Student: The target is a DUF5615 domain-containing protein from a Thermoproteota archaeon. Its site sets the acidic Asp15, Glu17, Glu18 and Glu21 beside the largely nonpolar Ala22, Ala24, Gly25 and Leu26. How does a nanobody accommodate both kinds of surface?

The target sequence is: MKVLTVGDLGIRGADDEEVLEAAAGLRVPLLSLDVKDFSRLHVSWLNGRMAHFGIILVSTKSLRILGPGGVAARVVEVLGWYRGQTGWVHYV

The starting nanobody is: QVQLVESGGGLVQAEGSLRLSCLVSGDDFERATLGWYRQAPGKQREFVARIFIYNRTKYADSVRGRFTISKDNSKKTLYLQMGSLQPEDTAVYYCRLVFLDVYWGQGTQVTVSS

Computed backbone of the complex, before any changes:
């Protein structure tokens, strides 16, 4: 099961929109802790009629409560719910 | 490994035109986000134009209406058509590719004389 994380490209100097575009090019969902910026990008893409393959947004609070293992388990569940769908955003 | 080679830079008079090319080696050209950035002496590198995987484009406000980004998937080449050039467009122009990693070309100098 594959998702792209912001850390994978952010460390290499990509901006948030470039990361979302990379995930779309790979046809995979994007996982990010940057709830504000990617919520904004989702709306921008919707207005521009651009499609992505899903965005999973994890708040810092949720990560603290669930821990990395809890977040991973939730992500697996979410990916099952949205399998084959595009343009969705899910908040953890 | 992806390599980016820019060409087409040079000296041009104000109000002139120039076309930059960026030849991409590697398999990810069609799925990549491609763009042009520029850096004038003493300034930070700045965004110029971007073309998305769905061929939608974005431009910096300073170049909108004067520059056109395009690509040719068969030639694996990214283009920047620059029109109505002004001295403030003088910079080193860089090709950028984003897919699984971020790649930069070495740059090509554009100098616009008044």
């Amino acid at each position: 099961m594959k998702v792209l994380t912001v850390g994978d490209l952010g460390i290499r100097g990509a901006d948030d929109e470039e990361v979302l575009e990379a995930a779309a090019g790979l046809r995979v969902p994007l996982l990010s802790l940057d709830v504000k910026d990617f919520s904004r990008l989702h709306v921008s893409w919707l207005n521009g009629r651009m499609a992505h393959f899903g965005i999973i947004l994890v708040s810092t609070k949720s990560l603290r409560i669930l821990g990395p293992g809890g977040v991973a388990a939730r992500v697996v569940e979410v990916l099952g719910w949205y399998r084959g769908q595009t343009g969705w955003v899910h908040y953890v | 490994q992806v390599q980016l080679v820019e060409s087409g830079g040079g000296l041009v008079q104000a109000e002139g035109s120039l076309r930059l090319s960026c030849l991409v080696s590697g398999d990810d050209f069609e799925r990549a986000t491609l763009g042009w950035y520029r850096q004038a002496p003493g300034k930070q590198r700045e965004f110029v134009a971007r073309i998305f995987i769905y061929n939608r484009t974005k431009y910096a406000d300073s170049v909108r209406g004067r520059f056109t980004i395009s690509k040719d998937n068969s030639k694996k080449t990214l283009y920047l058509q620059m029109g109505s050039l002004q001295p403030e467009d003088t910079a080193v122009y860089y090709c950028r590719l984003v897919f699984l990693d971020v790649y930069w070309g070495q740059g090509t100098q554009v100098t616009v004389s008044s």

Tutor: Each mutation is in the binder, and each variant is compared with the baseline, the best design so far. Numbering is sequential along each chain, not by an antibody scheme. All structures and outcomes here are computed, not measured.

Student: Should Val98→Thr, Asp101→Arg and Val102→Ile together bind worse than the baseline?

Tutor: Yes, worse in the prediction. In CDR3, Val98 rests on the target's Glu18, Asp101 forms a salt bridge with its Arg12, and Val102 touches Arg12 and Ala14. The variant has no reliable pose. Arg101 might repel Arg12, but the mutations can't be separated.

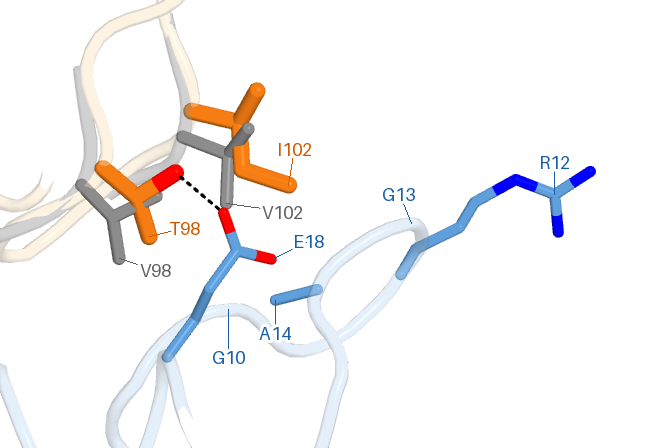
Val102→Ile and Val98→Thr near the target's Arg12, Ala14 and Glu18, with old side chains gray, new ones orange and target residues blue. The close-ups each come from a single predicted structure, whose polar contacts are dashed; the text goes by what most predictions agree on, which may be fewer bonds.

Student: What would you expect Val98→Lys to do to binding?

Tutor: Probably weaken it greatly. Lysine might seem a natural partner for the target's Glu18, but no dependable pose emerges. Perhaps the spot that compact valine fills can't accept a long, charged chain.

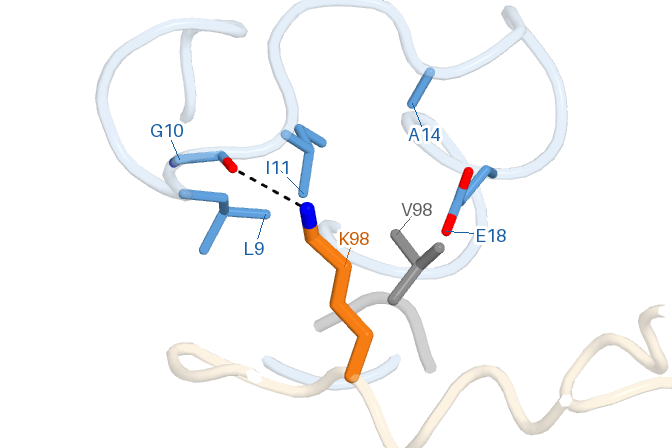
Val98→Lys near the target's Ile11, Ala14 and Glu18.

Student: Do Arg31→Ala, Lys58→Tyr and Arg96→Met raise binding?

Tutor: They don't; predicted binding falls sharply. Arg31 in CDR1 only grazes the target's Gly25, but Lys58 in CDR2 pairs with its Glu17, and Arg96 in CDR3 with its Glu18. Losing both salt bridges could explain why the variant's placement is uncertain.

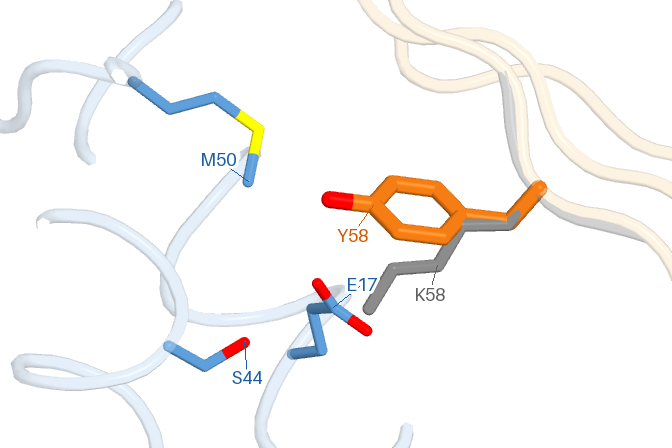
Lys58→Tyr, overlaid on the baseline pose, near the target's Glu17 and Met50.

Student: Would the binder bind better or worse after Phe52→Tyr, Arg56→Tyr and Phe99→Tyr?

Tutor: Much worse, the model suggests. Phe52 lies against the target's Glu17, Glu21 and Met50, Arg56 hydrogen-bonds to its Gly48 backbone, and Phe99 covers its Gly25 and Leu26. The new hydroxyls may be awkward to bury, though without a credible pose that is conjecture.

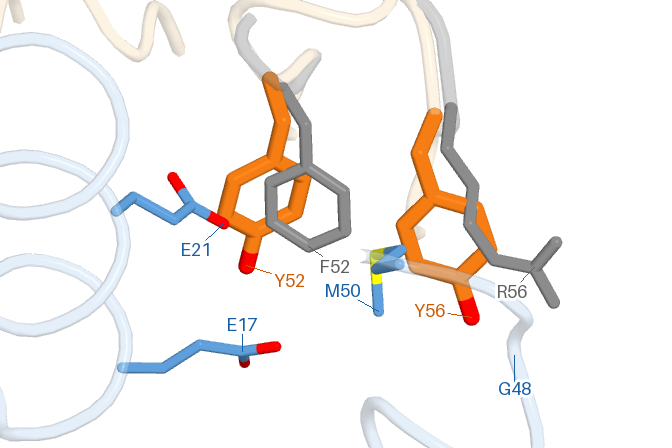
Phe52→Tyr and Arg56→Tyr, overlaid on the baseline pose, near the target's Glu17, Glu21, Gly48 and Met50.

Student: Would Arg96→Asn, Phe99→Met and Val102→Arg compromise the binder's hold?

Tutor: Yes, severely, by prediction, and the pose becomes doubtful. Asparagine can't reproduce Arg96's salt bridge to the target's Glu18, and Arg102 puts positive charge where valine touches its Arg12. Either could matter, as could the methionine.

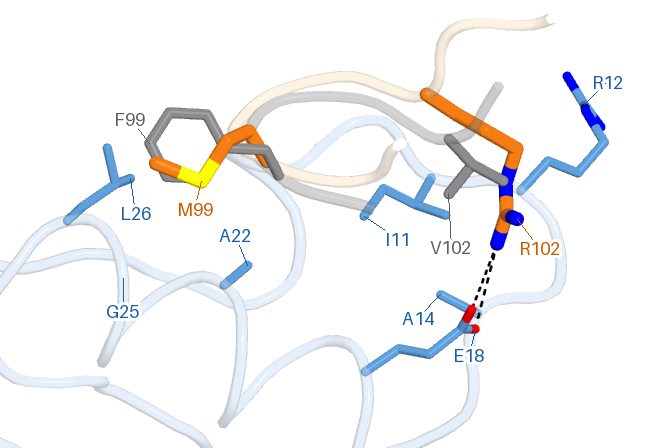
Phe99→Met and Val102→Arg near the target's Arg12, Ala14, Gly25 and Leu26.

Student: With Val98→Ile, Phe99→Val and Leu100→Ile, would the complex be more or less stable?

Tutor: Far less stable, as modelled. In the baseline, Phe99 and Leu100 both contact the target's Leu26, and Leu100's backbone hydrogen-bonds to its Arg12. The replacements are all hydrophobic, yet no clear pose results, so shape may matter in this loop.

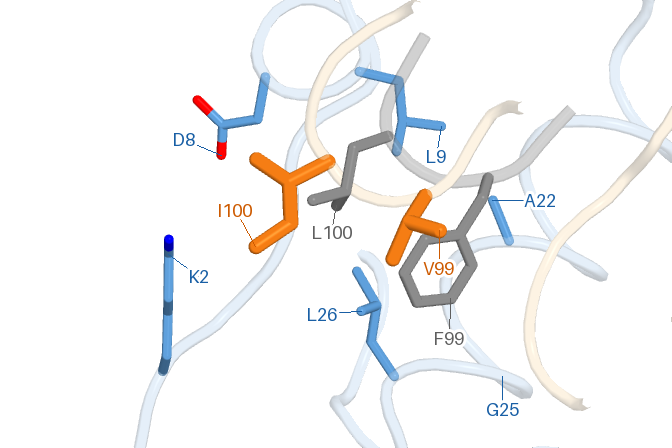
Leu100→Ile and Phe99→Val near the target's Leu9, Gly25 and Leu26.

Student: Should Ile53→Leu bind worse than the baseline?

Tutor: No, it should bind about the same. Both isomers sit against the target's Ala24 from CDR2. Leu53 adds a backbone hydrogen bond to its Glu21, without evident benefit, and Ile53 stays.

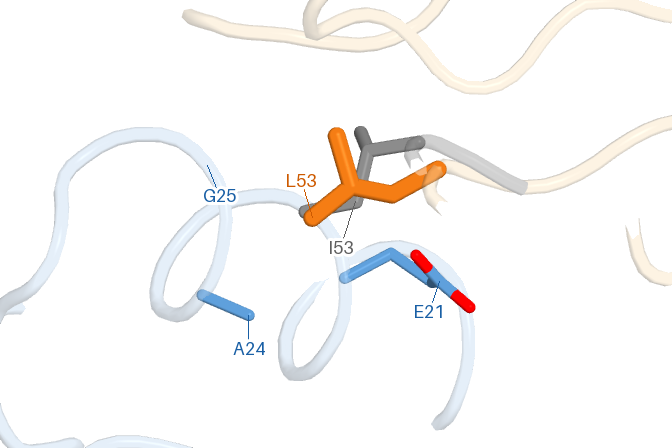
Ile53→Leu near the target's Glu21, Ala24 and Gly25.

Student: What would you expect from Arg50→Asp?

Tutor: Probably much weaker binding. Arg50 in CDR2 forms salt bridges with the target's Asp15, Glu17 and Glu18. Aspartate brings negative charge to that acidic cluster, and repulsion plausibly explains why no convincing pose remains.

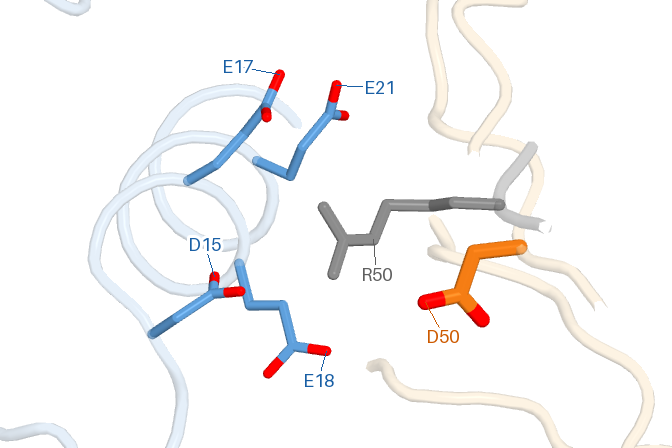
Arg50→Asp near the target's Asp15, Glu17 and Glu18.

Student: Does Arg96→His raise binding?

Tutor: It doesn't; it lowers predicted binding drastically and leaves the pose unresolved. Arg96 reaches both the target's Glu18 and its Gly13 backbone. Histidine is shorter and mostly neutral, so this lone mutation suggests that arginine's reach and charge matter here.

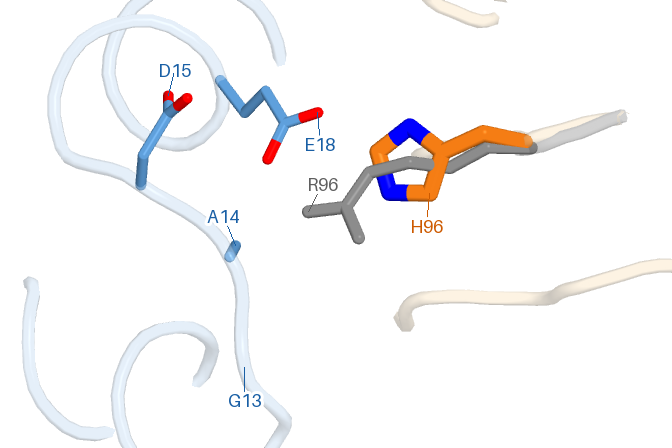
Arg96→His, overlaid on the baseline pose, near the target's Gly13 and Glu18.

Student: Is binding better or worse after Arg56→Tyr, Val98→Phe and Leu100→Asp?

Tutor: Far worse, computationally. The mutations replace the arginine bonded to the target's Gly48, add bulk against its Glu18 and put an acid beside its Leu26. With no trustworthy pose, the blame can't be divided.

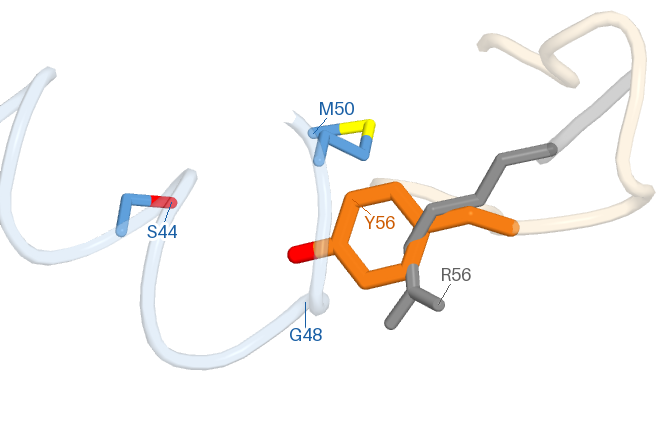
Arg56→Tyr near the target's Ser44, Gly48 and Met50.

Student: Would Glu30→Ser, Phe99→Leu and Leu100→Val compromise the hold?

Tutor: Unlikely; the hold is predicted to tighten, and this becomes the baseline. Leu99 keeps the target's Gly25 and Leu26 and also reaches its Ala22. Val100 loses the backbone bond to Arg12 and only brushes Leu9, Ile11 and Leu26. Position 30 in CDR1 has no lasting contact either way. Elsewhere, the binder's Arg31 settles against Gly25 and its Tyr54 against Trp45. Leucine may fit the helix better, but no mutation earns the credit alone.

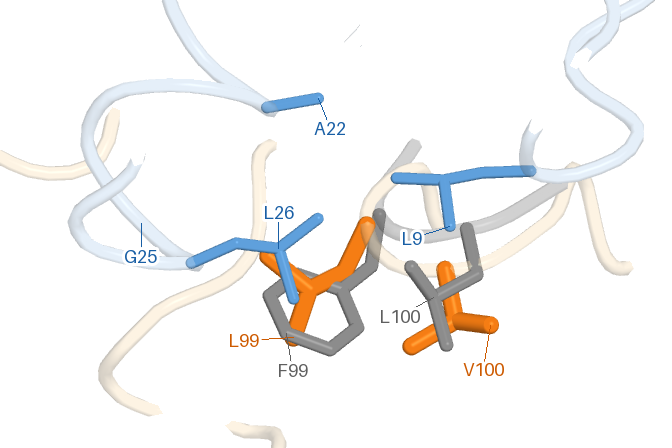
Phe99→Leu and Leu100→Val near the target's Ala22, Gly25 and Leu26.

Student: With Asp101→Ala, would the complex be more or less stable?

Tutor: About equally stable, in the model. In this baseline Asp101 no longer pairs with the target's Arg12 and merely skims its Leu9 and Gly10, so there seems little to lose. Alanine grazes Ile11, while the binder's Val98 gains contact with Ile11 and its Val100 with Leu26. Asp101 stays.

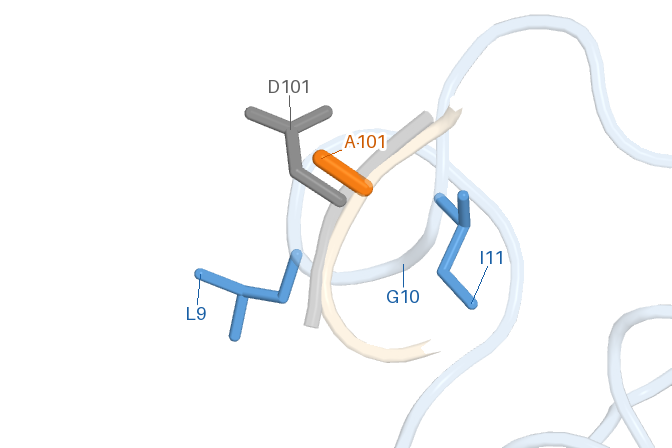
Asp101→Ala near the target's Leu9, Gly10 and Ile11.

Student: Should Arg50→Val bind worse than the baseline?

Tutor: No, it should bind better, and it is carried forward. The salt bridges to the target's Asp15 and Glu18 vanish and valine makes no consistent contact, so the contacts don't explain the gain. It does suggest that aspartate's trouble was its negative charge, more than the missing arginine.

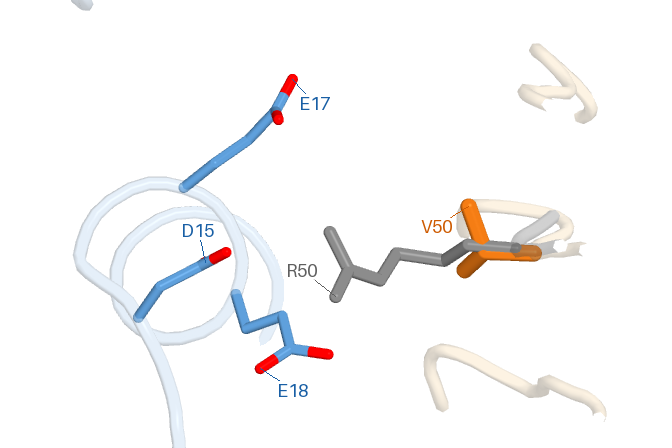
Arg50→Val near the target's Asp15, Glu17 and Glu18.

Student: What would you expect Leu99→Asp to do?

Tutor: Probably weaken binding severely; the variant can't be placed with confidence. Leu99 covers the target's Ala22, Gly25 and Leu26, a patch that presumably offers a carboxylate nothing in exchange for its lost water.

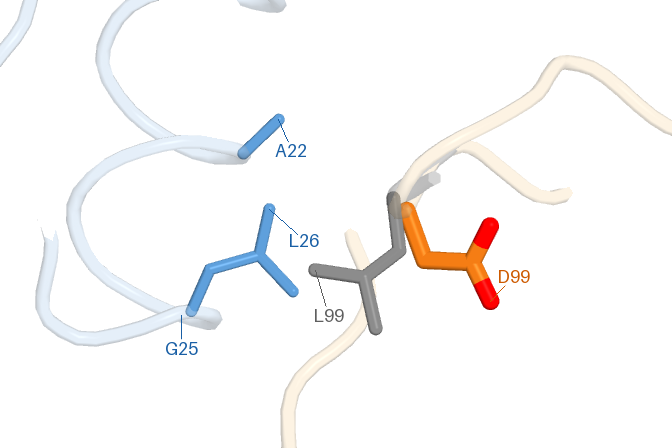
Leu99→Asp near the target's Ala22, Gly25 and Leu26.

Student: Does Ile53→Leu raise binding on this baseline?

Tutor: It doesn't; predicted binding is flat. Both residues touch the target's Ala24 and bond to its Glu21 through their backbone. Leucine also reaches Gly25, apparently to little effect, so Ile53 remains.

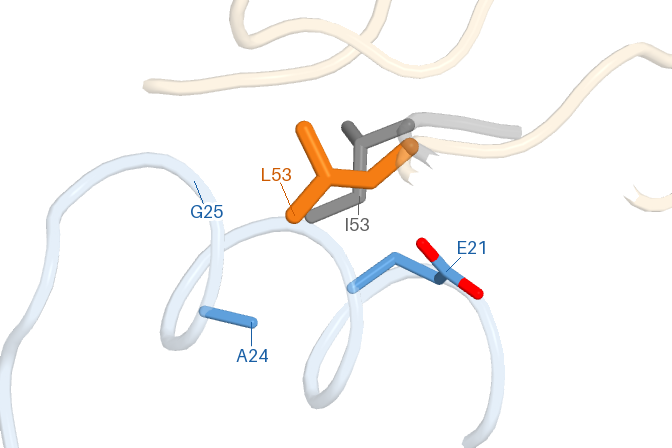
Ile53→Leu beside the target's Glu21, Ala24 and Gly25.

Student: Would the binder bind better or worse after Phe52→Asn?

Tutor: Better, the prediction says, so Asn52 joins the baseline. Phenylalanine lies against the target's Glu17 and Glu21, whereas asparagine hydrogen-bonds to Glu21, and an amide plausibly suits that acid better than a nonpolar ring. The neighbors shift too. The binder's Thr33 gains a bond to Glu21, Ile53 loses its own, and Arg56 trades salt bridges with Glu17 and Glu21 for a bond to the Gly48 backbone.

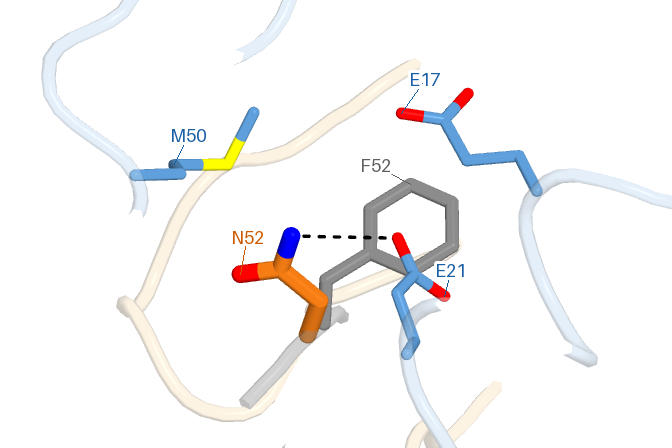
Phe52→Asn near the target's Glu17, Glu21 and Met50.

Student: Would Arg31→Ile, Val50→Arg and Ile53→Leu compromise the hold?

Tutor: Unlikely; the modelled hold tightens, and all three are kept. Ile31 takes over the contact with the target's Gly25, Leu53 stays on its Ala24, and Arg50 restores salt bridges to its Asp15 and Glu18. The binder's Val100 also settles on Leu26. Leucine alone changed little earlier, and removing Arg50 helped, so the gain may come from Ile31 or from the new surroundings, but nothing isolates it.

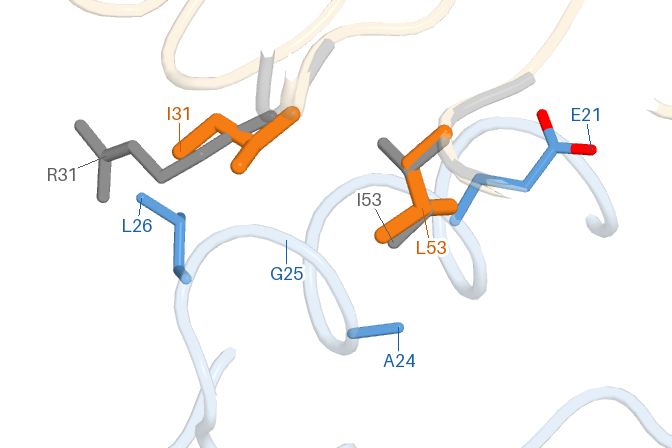
Ile53→Leu and Arg31→Ile near the target's Ala24, Gly25 and Leu26.

Student: With Thr33→Leu, Tyr54→Arg and Val102→His, would the complex be more or less stable?

Tutor: Much less stable, by computation, with no well-defined pose. Leucine can't supply Thr33's hydrogen bond from CDR1 to the target's Glu21. Tyr54 in CDR2 lies against its Trp45 and Met50 and bonds to its Ala51 backbone, while Val102 touches its Arg12. Any of these losses could contribute.

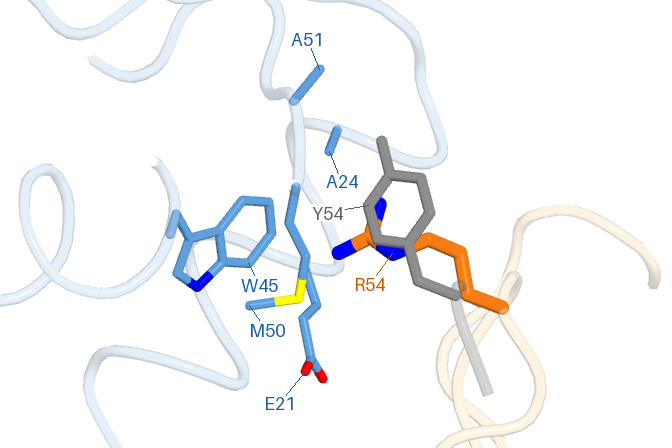
Tyr54→Arg near the target's Trp45, Met50 and Ala51.

Student: Should Tyr54→Asn, Leu99→Phe and Val102→Ala bind worse than the baseline?

Tutor: Yes, far worse in the prediction, and the pose is unreliable. Asn54 lacks the ring that meets the target's Trp45, Ala102 offers less to its Arg12, and Phe99 adds bulk over its Ala22 and Leu26. Since the starting design accommodates Phe99, the other mutations seem likelier causes, though that is unproven.

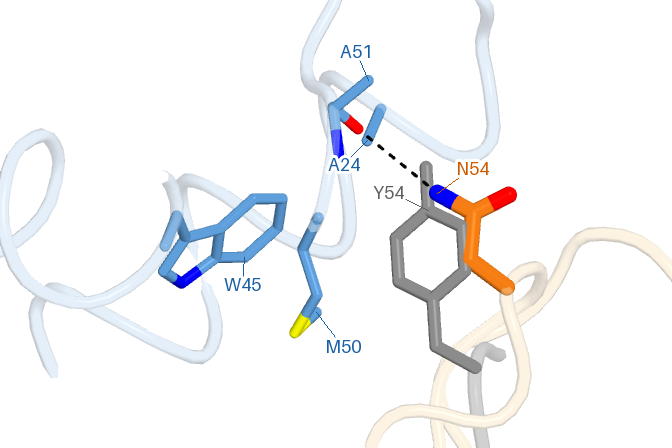
Tyr54→Asn near the target's Trp45, Met50 and Ala51.

Student: Which design comes out best overall?

Tutor: The one carrying Glu30→Ser, Arg31→Ile, Phe52→Asn, Ile53→Leu, Phe99→Leu and Leu100→Val, with Arg50 back in place. It is predicted to bind far better than the start, and its interface is modelled with confidence.

Its sequence is: QVQLVESGGGLVQAEGSLRLSCLVSGDDFSIATLGWYRQAPGKQREFVARINLYNRTKYADSVRGRFTISKDNSKKTLYLQMGSLQPEDTAVYYCRLVLVDVYWGQGTQVTVSS

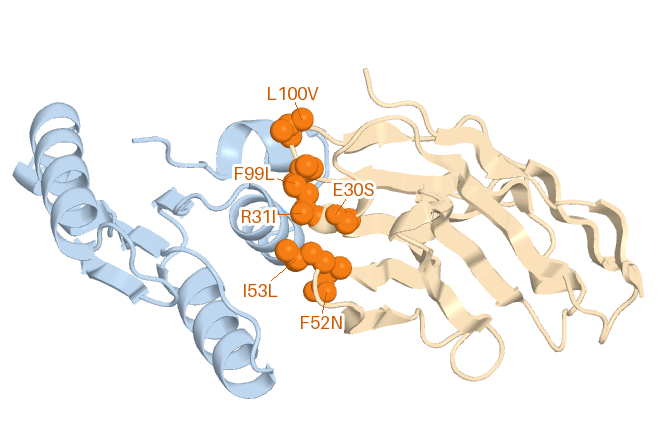
The final complex, with the target pale blue, the binder pale orange and side chains that differ from the start as orange spheres.

Student: So what does this target want from a binder?

Tutor: Along the acidic stretch, the predictions favor positive charges and hydrogen-bond donors: the binder's Arg96 at the target's Glu18, Lys58 at Glu17, and Thr33 and Asn52 at Glu21. Arg50 pairs with Asp15 and Glu18, although valine can serve there too.

On the nonpolar stretch they favor aliphatic side chains: the binder's Leu99 over the target's Ala22 and Leu26, Val100 on Leu26, Ile31 on Gly25, and leucine or isoleucine at 53 on Ala24. At the edges, Tyr54 meets the target's Trp45 and Met50, Arg56 its Gly48, and Val102 and the replaceable Asp101 its Arg12.

The clearest things to avoid in the binder are aspartate at 50 or 99, histidine at 96, and lysine in place of the compact Val98. The other unfavorable mutations come only in groups, so their individual costs remain uncertain.